Designing an antibody Fv against a Mesorhizobium DUF2285 domain-containing protein

Target sequence: MPNKASAVSTHVPWSGHLTAYDREHQPIFLMLLQAWFEEAGVEEMAEILGIDPWEEPVRARDAVRSHLDRLVWQLLTTGLFKD

Starting Fv, numbered sequentially along each chain: VH: QVQLQESGPGLVAPSQSLSITCTVSGFRFKSHSFNWVRQPPGKGLEWLGMIDSNGSTRYNSALKSRLSISKDNSKSQVFLKMNSLHTDDTARYYCARDKDYSLLYWGQGTTVTVSS VL: DIVLTQSPASLSASVGETVTITCRASGNVYEQLAWYQQKQGKSPQLLVYYGSNLADGVPSRFSGSGSGTQYSLKINSLQPDDFGSYYCQHSVKGPTFGGGTKLEIK

In silico complex, binder last:
Amino acid sequence: MPNKASAVSTHVPWSGHLTAYDREHQPIFLMLLQAWFEEAGVEEMAEILGIDPWEEPVRARDAVRSHLDRLVWQLLTTGLFKD
Amino acid sequence: QVQLQESGPGLVAPSQSLSITCTVSGFRFKSHSFNWVRQPPGKGLEWLGMIDSNGSTRYNSALKSRLSISKDNSKSQVFLKMNSLHTDDTARYYCARDKDYSLLYWGQGTTVTVSS
Amino acid sequence: DIVLTQSPASLSASVGETVTITCRASGNVYEQLAWYQQKQGKSPQLLVYYGSNLADGVPSRFSGSGSGTQYSLKINSLQPDDFGSYYCQHSVKGPTFGGGTKLEIK
């Protein structure tokens, strides 16, 4: 479920620094990280992003890819999810 | 170490109902989608239906009126019920876990024979 | 509903040969097409997803290709272990299988 932050984008805004999008959607990125560790597929990840993977399969794939790419950047370059 | 195992009645009379249970281990059950597929002897694979992580179901349109899929997250089990059985429903019944629009992990299947 | 038609329904080939199996869809499946191998008496095993991505552990002599409504599975240098049945499957509005192709090794 999205919080009061802006709606989920199909294509994550990209920057070499943390963005407002990253901060506003932190709970979604955490849910995607958990889904990734549990070996969930595009379908489950799209549902986390609020996209119906069966009705909008191209959008689902694009959005999941975009968010996973950003999540990997967050993990490798920041301490955003560091315990 | 992902494992799916089907358990069913073996032999069922025509006009009765079929109930099959898929027991799942090796991953967090409620985060995934599961499918039922059957294969009559000597024939191809036929998708029956699915249940997603949220509990929503989709069914093969030709069989929808006779099918019901449900799950119990606390037991890591998926259930298939099929009503009004015919001898043509004789098949091996599989459960499979969906990933990336594909059926990645399959159970061994359980054979159901519909006969008088 | 989108129907998948596999060709050929059966074929025989010798070890070392290259074979191609095709799958034609009655409508666009957006590369959401998978291929499965089923050896006699065994459960199906995923070979290819998204039209061309090999599943983990699948030998590189298998390859998938295609887009839109036309897809192919190619098996290079057939091995004795490759005989069995092959199925394509799309997932538009849920999984649907093709009729299968039986591959017999001479």

All structures and binding outcomes here are computed, and none has been checked by experiment.

Trial 1 combines VH Y101L with VL Y50K and K93R, which are predicted to weaken affinity greatly. VH Tyr101 originally lies against target Val42, Glu43, Pro53, Trp54, Pro57 and Arg61 and hydrogen-bonds to the Pro53 backbone. VL Tyr50 rests on target Arg61, while VL Lys93 is peripheral. The variant has no reliable pose, plausibly because leucine cannot replace the ring and hydroxyl, and lysine brings positive charge toward Arg61.

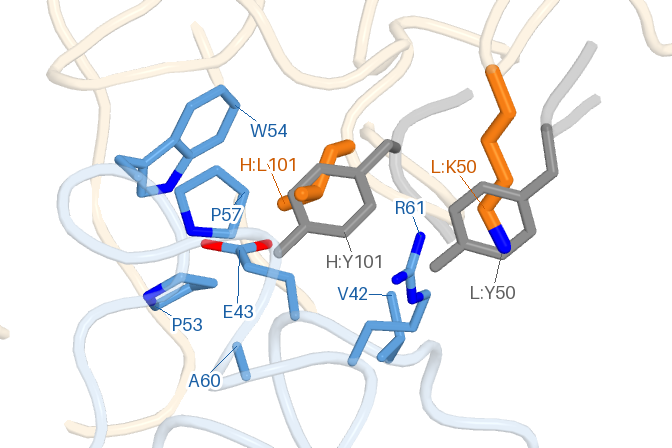
VH Y101L and VL Y50K near target Pro53, Trp54 and Arg61, with old side chains gray, new ones orange and target residues blue. Each close-up shows one of several predicted models, with close polar atoms joined by dashes; a bond that most other predictions lack is treated as absent in the text.

Trial 2 evaluates VH D52Y, S53Y and Y101N, and the predicted effect on binding is unfavorable. VH Tyr52 gains packing on target Glu43, Pro53 and Trp54, and VH Tyr53 keeps a hydrogen bond to target Glu47. But VH Asn101 only grazes target Arg61, and the pose shifts, breaking bonds to target Glu44 and Glu55. The new rings apparently do not compensate.

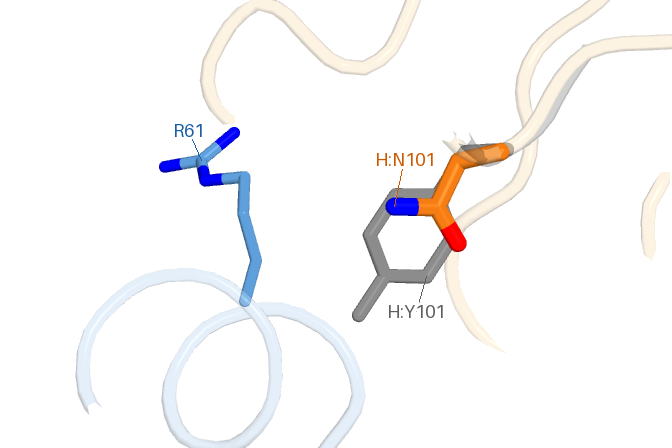
VH Y101N near target Arg61, with the old binder laid onto the new pose.

Trial 3 makes VH N54D and D100T with VL E31H, and there is reason to expect much weaker binding. No dependable pose emerges. Of the replaced residues, only VH Asp100 is well engaged, hydrogen-bonding with target Val42 and Glu43. Disturbing it may be costly, as may adding VH Asp54 near the acidic target Glu47.

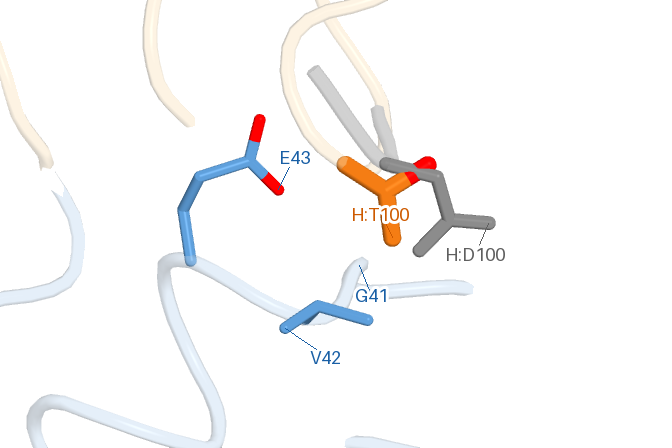
VH D100T near target Gly41, Val42 and Glu43, with the variant laid onto the earlier pose.

Trial 4, VH D52L and T57E, improves predicted affinity, and this variant becomes the working design. VH Asp52 sat close to target Glu47, whereas leucine is uncharged and lightly touches Glu47 and Trp54. VH position 57 has no steady contact before or after. Relief of charge repulsion is the likely benefit, though the edits are not tested separately.

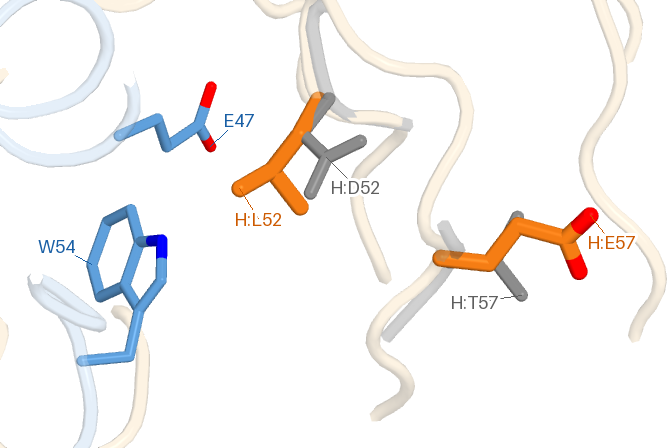
VH D52L and T57E, with target Glu47 and Trp54.

Trial 5 tests VH N54S and R58Q, and the computed verdict is unfavorable. VH Ser54 gains a hydrogen bond to target Glu47. VH Gln58 still lies against target Trp54 but lacks arginine's salt bridges to target Asp52 and Glu55, which probably matter more on so acidic a surface.

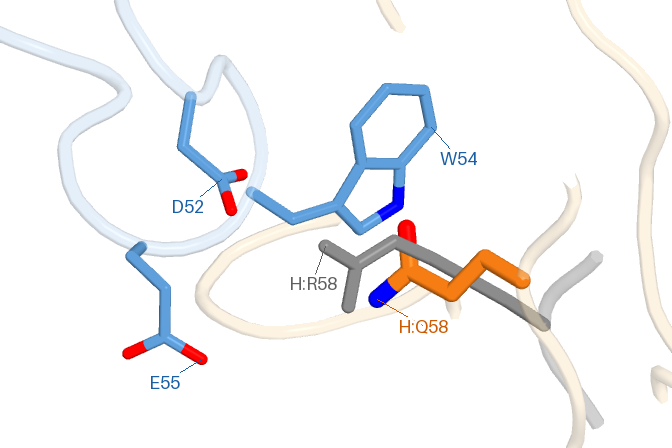
VH R58Q near target Asp52, Trp54 and Glu55.

Trial 6 brings VH S31N and D100P with VL P95E, and binding is expected to be much weaker. The model cannot place the variant confidently. VH Ser31 had hydrogen-bonded to target Glu38, and VL Pro95 had brushed target Trp54. Proline at VH 100 has neither a carboxylate nor a backbone NH, so it may disrupt the bonds to target Val42 and Glu43, while VL Glu95 adds negative charge.

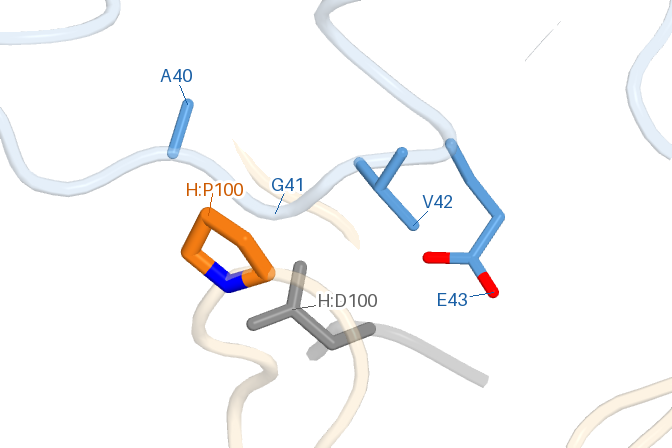
VH D100P beside target Ala40, Gly41, Val42 and Glu43.

Trial 7, VH H32Q and N54S, lowers predicted affinity. VH Ser54 again bonds to target Glu47, but VH Gln32 gives up histidine's hydrogen bond to the target Glu38 backbone and only skims Glu44. That loss may contribute, although neither edit is isolated.

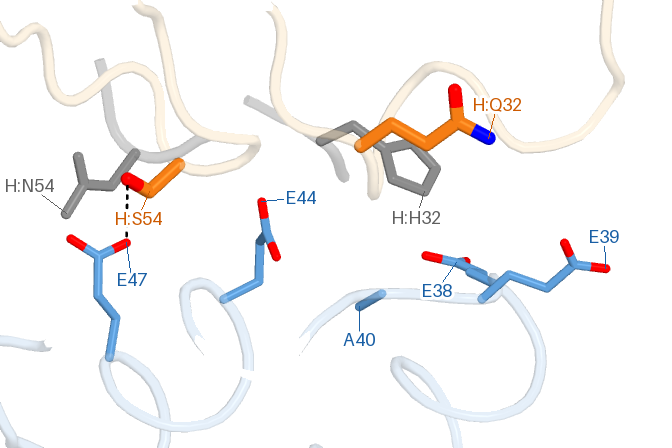
VH H32Q and N54S, with target Glu38, Glu44 and Glu47.

Trial 8 evaluates VH S53N and N54L, and the prediction is unfavorable. VH Asn53 rests on target Glu44 instead of hydrogen-bonding to Glu47 as serine did. VH Leu54 gains packing on target Glu47 and Ile48 and a backbone bond to Glu47, while VL Gln32 leaves target Pro57. These mixed changes do not clearly explain the decline.

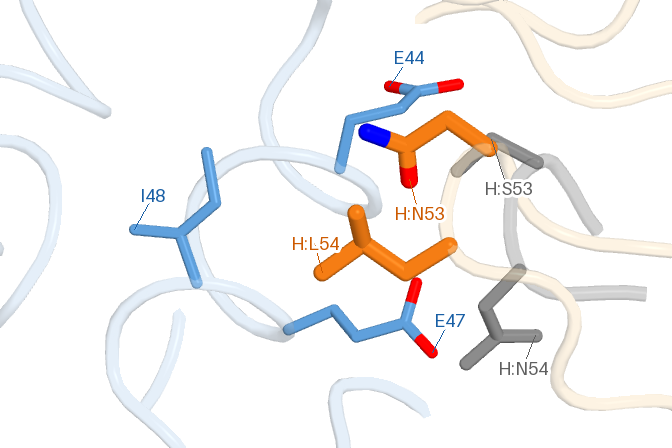
VH S53N and N54L beside target Glu44, Glu47 and Ile48.

Trial 9 makes VH R28K, S31K and S33F, and there is reason to expect weaker binding. VH Lys28 loses arginine's salt bridge to target Glu38, but VH Lys31 forms one. VH Phe33 spreads over target Glu43, Glu44, Glu47 and Trp54, losing serine's hydrogen bonds to Glu44. A bulky nonpolar ring probably suits this cluster of carboxylates poorly.

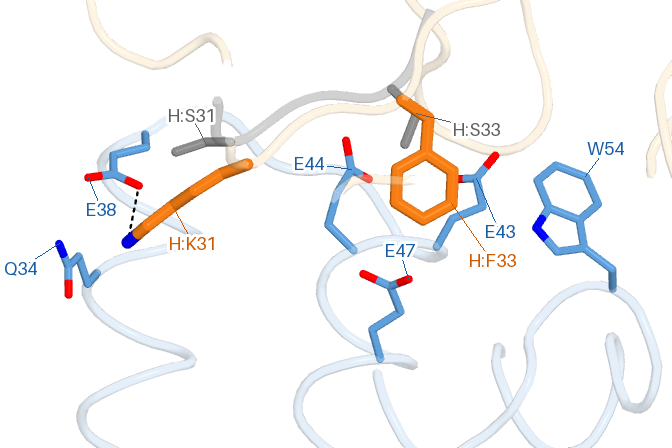
VH S33F and S31K, with target Glu38, Glu44, Glu47 and Trp54.

Trial 10, VH D98T and K99Y, sharply weakens predicted affinity. VH Thr98 removes a negative charge near target Glu43 and Glu44 and packs against Glu43 and Trp54. VH Tyr99 touches target Gly41, as lysine did. The contacts alone do not explain the drop, though losing lysine's positive charge could matter.

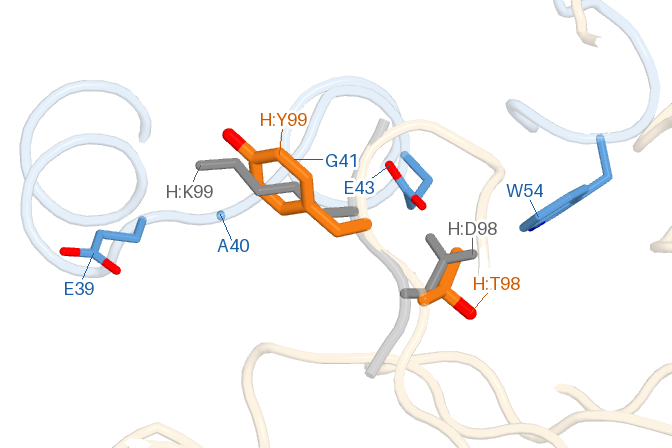
VH K99Y and D98T near target Gly41, Glu43 and Trp54.

Trial 11 tests VH S53P and VL G94N, and the computed effect is strongly unfavorable. VH Pro53 lies against target Glu44 and Glu47 but cannot donate serine's hydrogen bond. VL Asn94 loses glycine's faint contact with target Trp54, and contacts with target Glu38, Gly41 and Pro57 lapse elsewhere. Either edit could strain its loop.

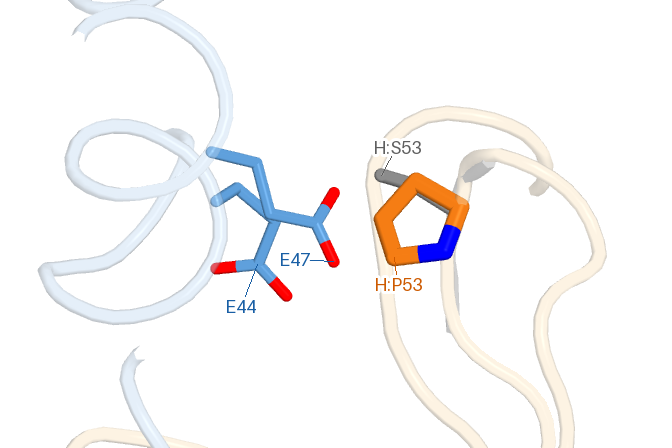
VH S53P beside target Glu44 and Glu47.

Trial 12 combines VH N54S and S56R with VL V92I. Stronger binding is expected, and this becomes the working design. VH Arg56, replacing a serine with no steady contact, forms salt bridges to target Glu47 and Asp52 and lies against Trp54, although VH Arg58 gives up its own bridge to Asp52. VH Ser54 bonds to target Glu47, and VL Ile92 grazes target Pro57. Since N54S also appears in losing trials, the arginine is the likeliest source of the gain.

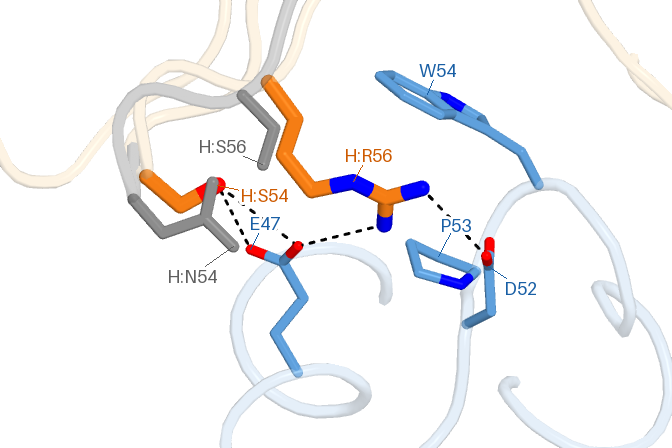
VH S56R and N54S beside target Glu47, Asp52 and Trp54.

Trial 13, VH R28S and S33G, leaves predicted affinity about as it is, and neither edit is kept. VH Ser28 loses contact with target Glu38. VH Gly33 lacks serine's side-chain bond to target Glu44 but retains the backbone bond, which may be enough here.

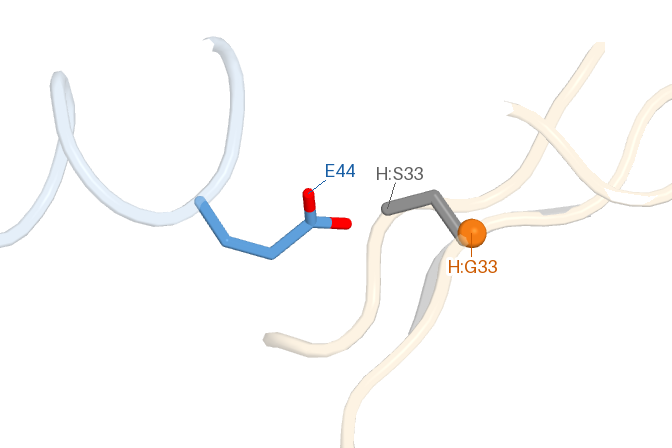
VH S33G beside target Glu44.

Trial 14 evaluates VH R28L and S53I, and the prediction is strongly unfavorable. VH Leu28 still rests on target Glu38. Where VH Ser53 only skimmed target Glu44, isoleucine presses on Glu44 and Glu47 and makes a backbone bond to Glu47. VH His32 and Leu52 lose contacts, suggesting that a branched nonpolar group among these acids unsettles its neighbors.

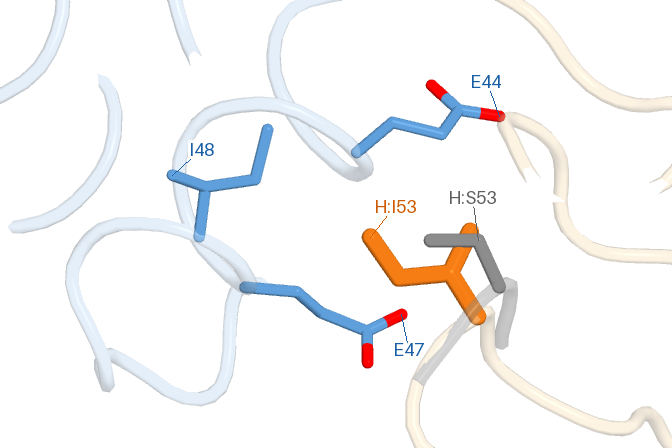
VH S53I near target Glu44, Glu47 and Ile48, with the old binder laid onto the new pose.

Trial 15 makes VH H32Q and D98G with VL E31D. Binding is expected to be neither stronger nor weaker, so the working design stands. VH Gln32 again loses the bond to the target Glu38 backbone, but VH Ser31 now bonds there. VH Gly98 removes a negative charge near target Glu43 and Glu44, perhaps offsetting any cost. VL Asp31 grazes target Arg61 just as glutamate did.

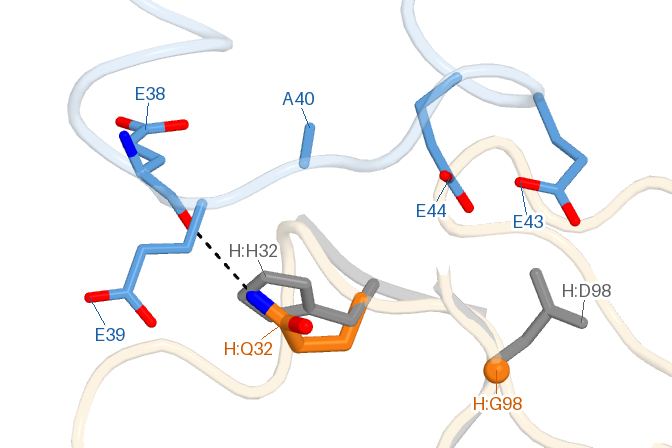
VH H32Q and D98G, with target Glu38, Glu39, Glu43 and Glu44.

Trial 16, VH S31P and VL Y30R, has little effect on predicted affinity and is not carried forward. VH Pro31 loses a hydrogen bond to target Glu38 but stays against it. VL Arg30 preserves tyrosine's packing on target Val58 and its backbone bond to Arg61, so the ring appears dispensable.

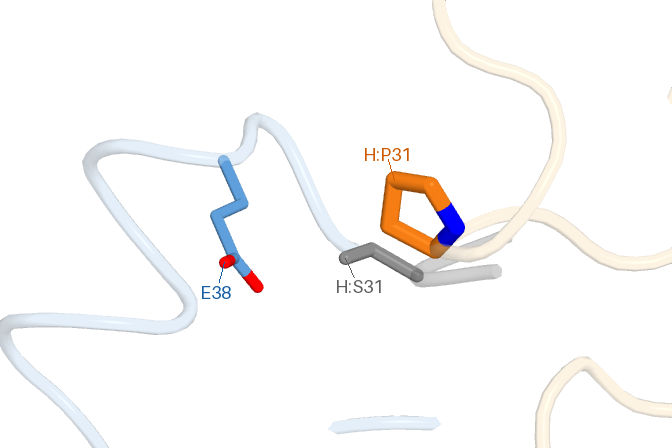
VH S31P beside target Glu38.

The best design is the one from trial 12, carrying VH D52L, N54S, S56R and T57E with VL V92I. Its interface is modelled confidently, and it is predicted to bind far better than the starting Fv.

Final sequence: VH: QVQLQESGPGLVAPSQSLSITCTVSGFRFKSHSFNWVRQPPGKGLEWLGMILSSGRERYNSALKSRLSISKDNSKSQVFLKMNSLHTDDTARYYCARDKDYSLLYWGQGTTVTVSS VL: DIVLTQSPASLSASVGETVTITCRASGNVYEQLAWYQQKQGKSPQLLVYYGSNLADGVPSRFSGSGSGTQYSLKINSLQPDDFGSYYCQHSIKGPTFGGGTKLEIK

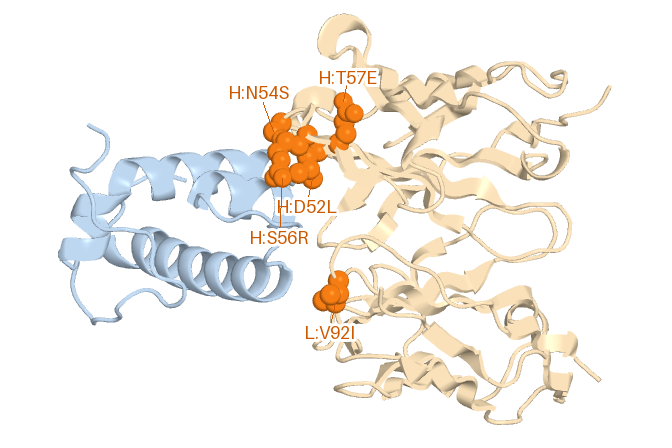
The final complex, with the target pale blue, the binder pale orange and side chains that differ from the start as orange spheres.

Against this acidic target, the predictions favor arginines at VH 56 and 58, which pair with target Glu47, Asp52 and Glu55 while lying against Trp54, and an uncharged leucine at VH 52. They favor keeping VH Lys99, Asp100 and Tyr101 along target Gly41 to Glu43, with the tyrosine reaching Pro53 and Pro57. Asp100 belongs here despite the nearby negative charge, probably for its hydrogen bonds.

Small residues suit the positions facing target Glu44 and Glu47: serine or glycine at VH 33, and serine at VH 53 and 54. VH 28 and 31 and VL 30 tolerate some change. Although these lessons come from combined edits, the predictions argue against enlarging VH 33 or 53, placing proline at VH 53 or 100, adding acids near the target's carboxylates, and trading salt bridges for extra packing.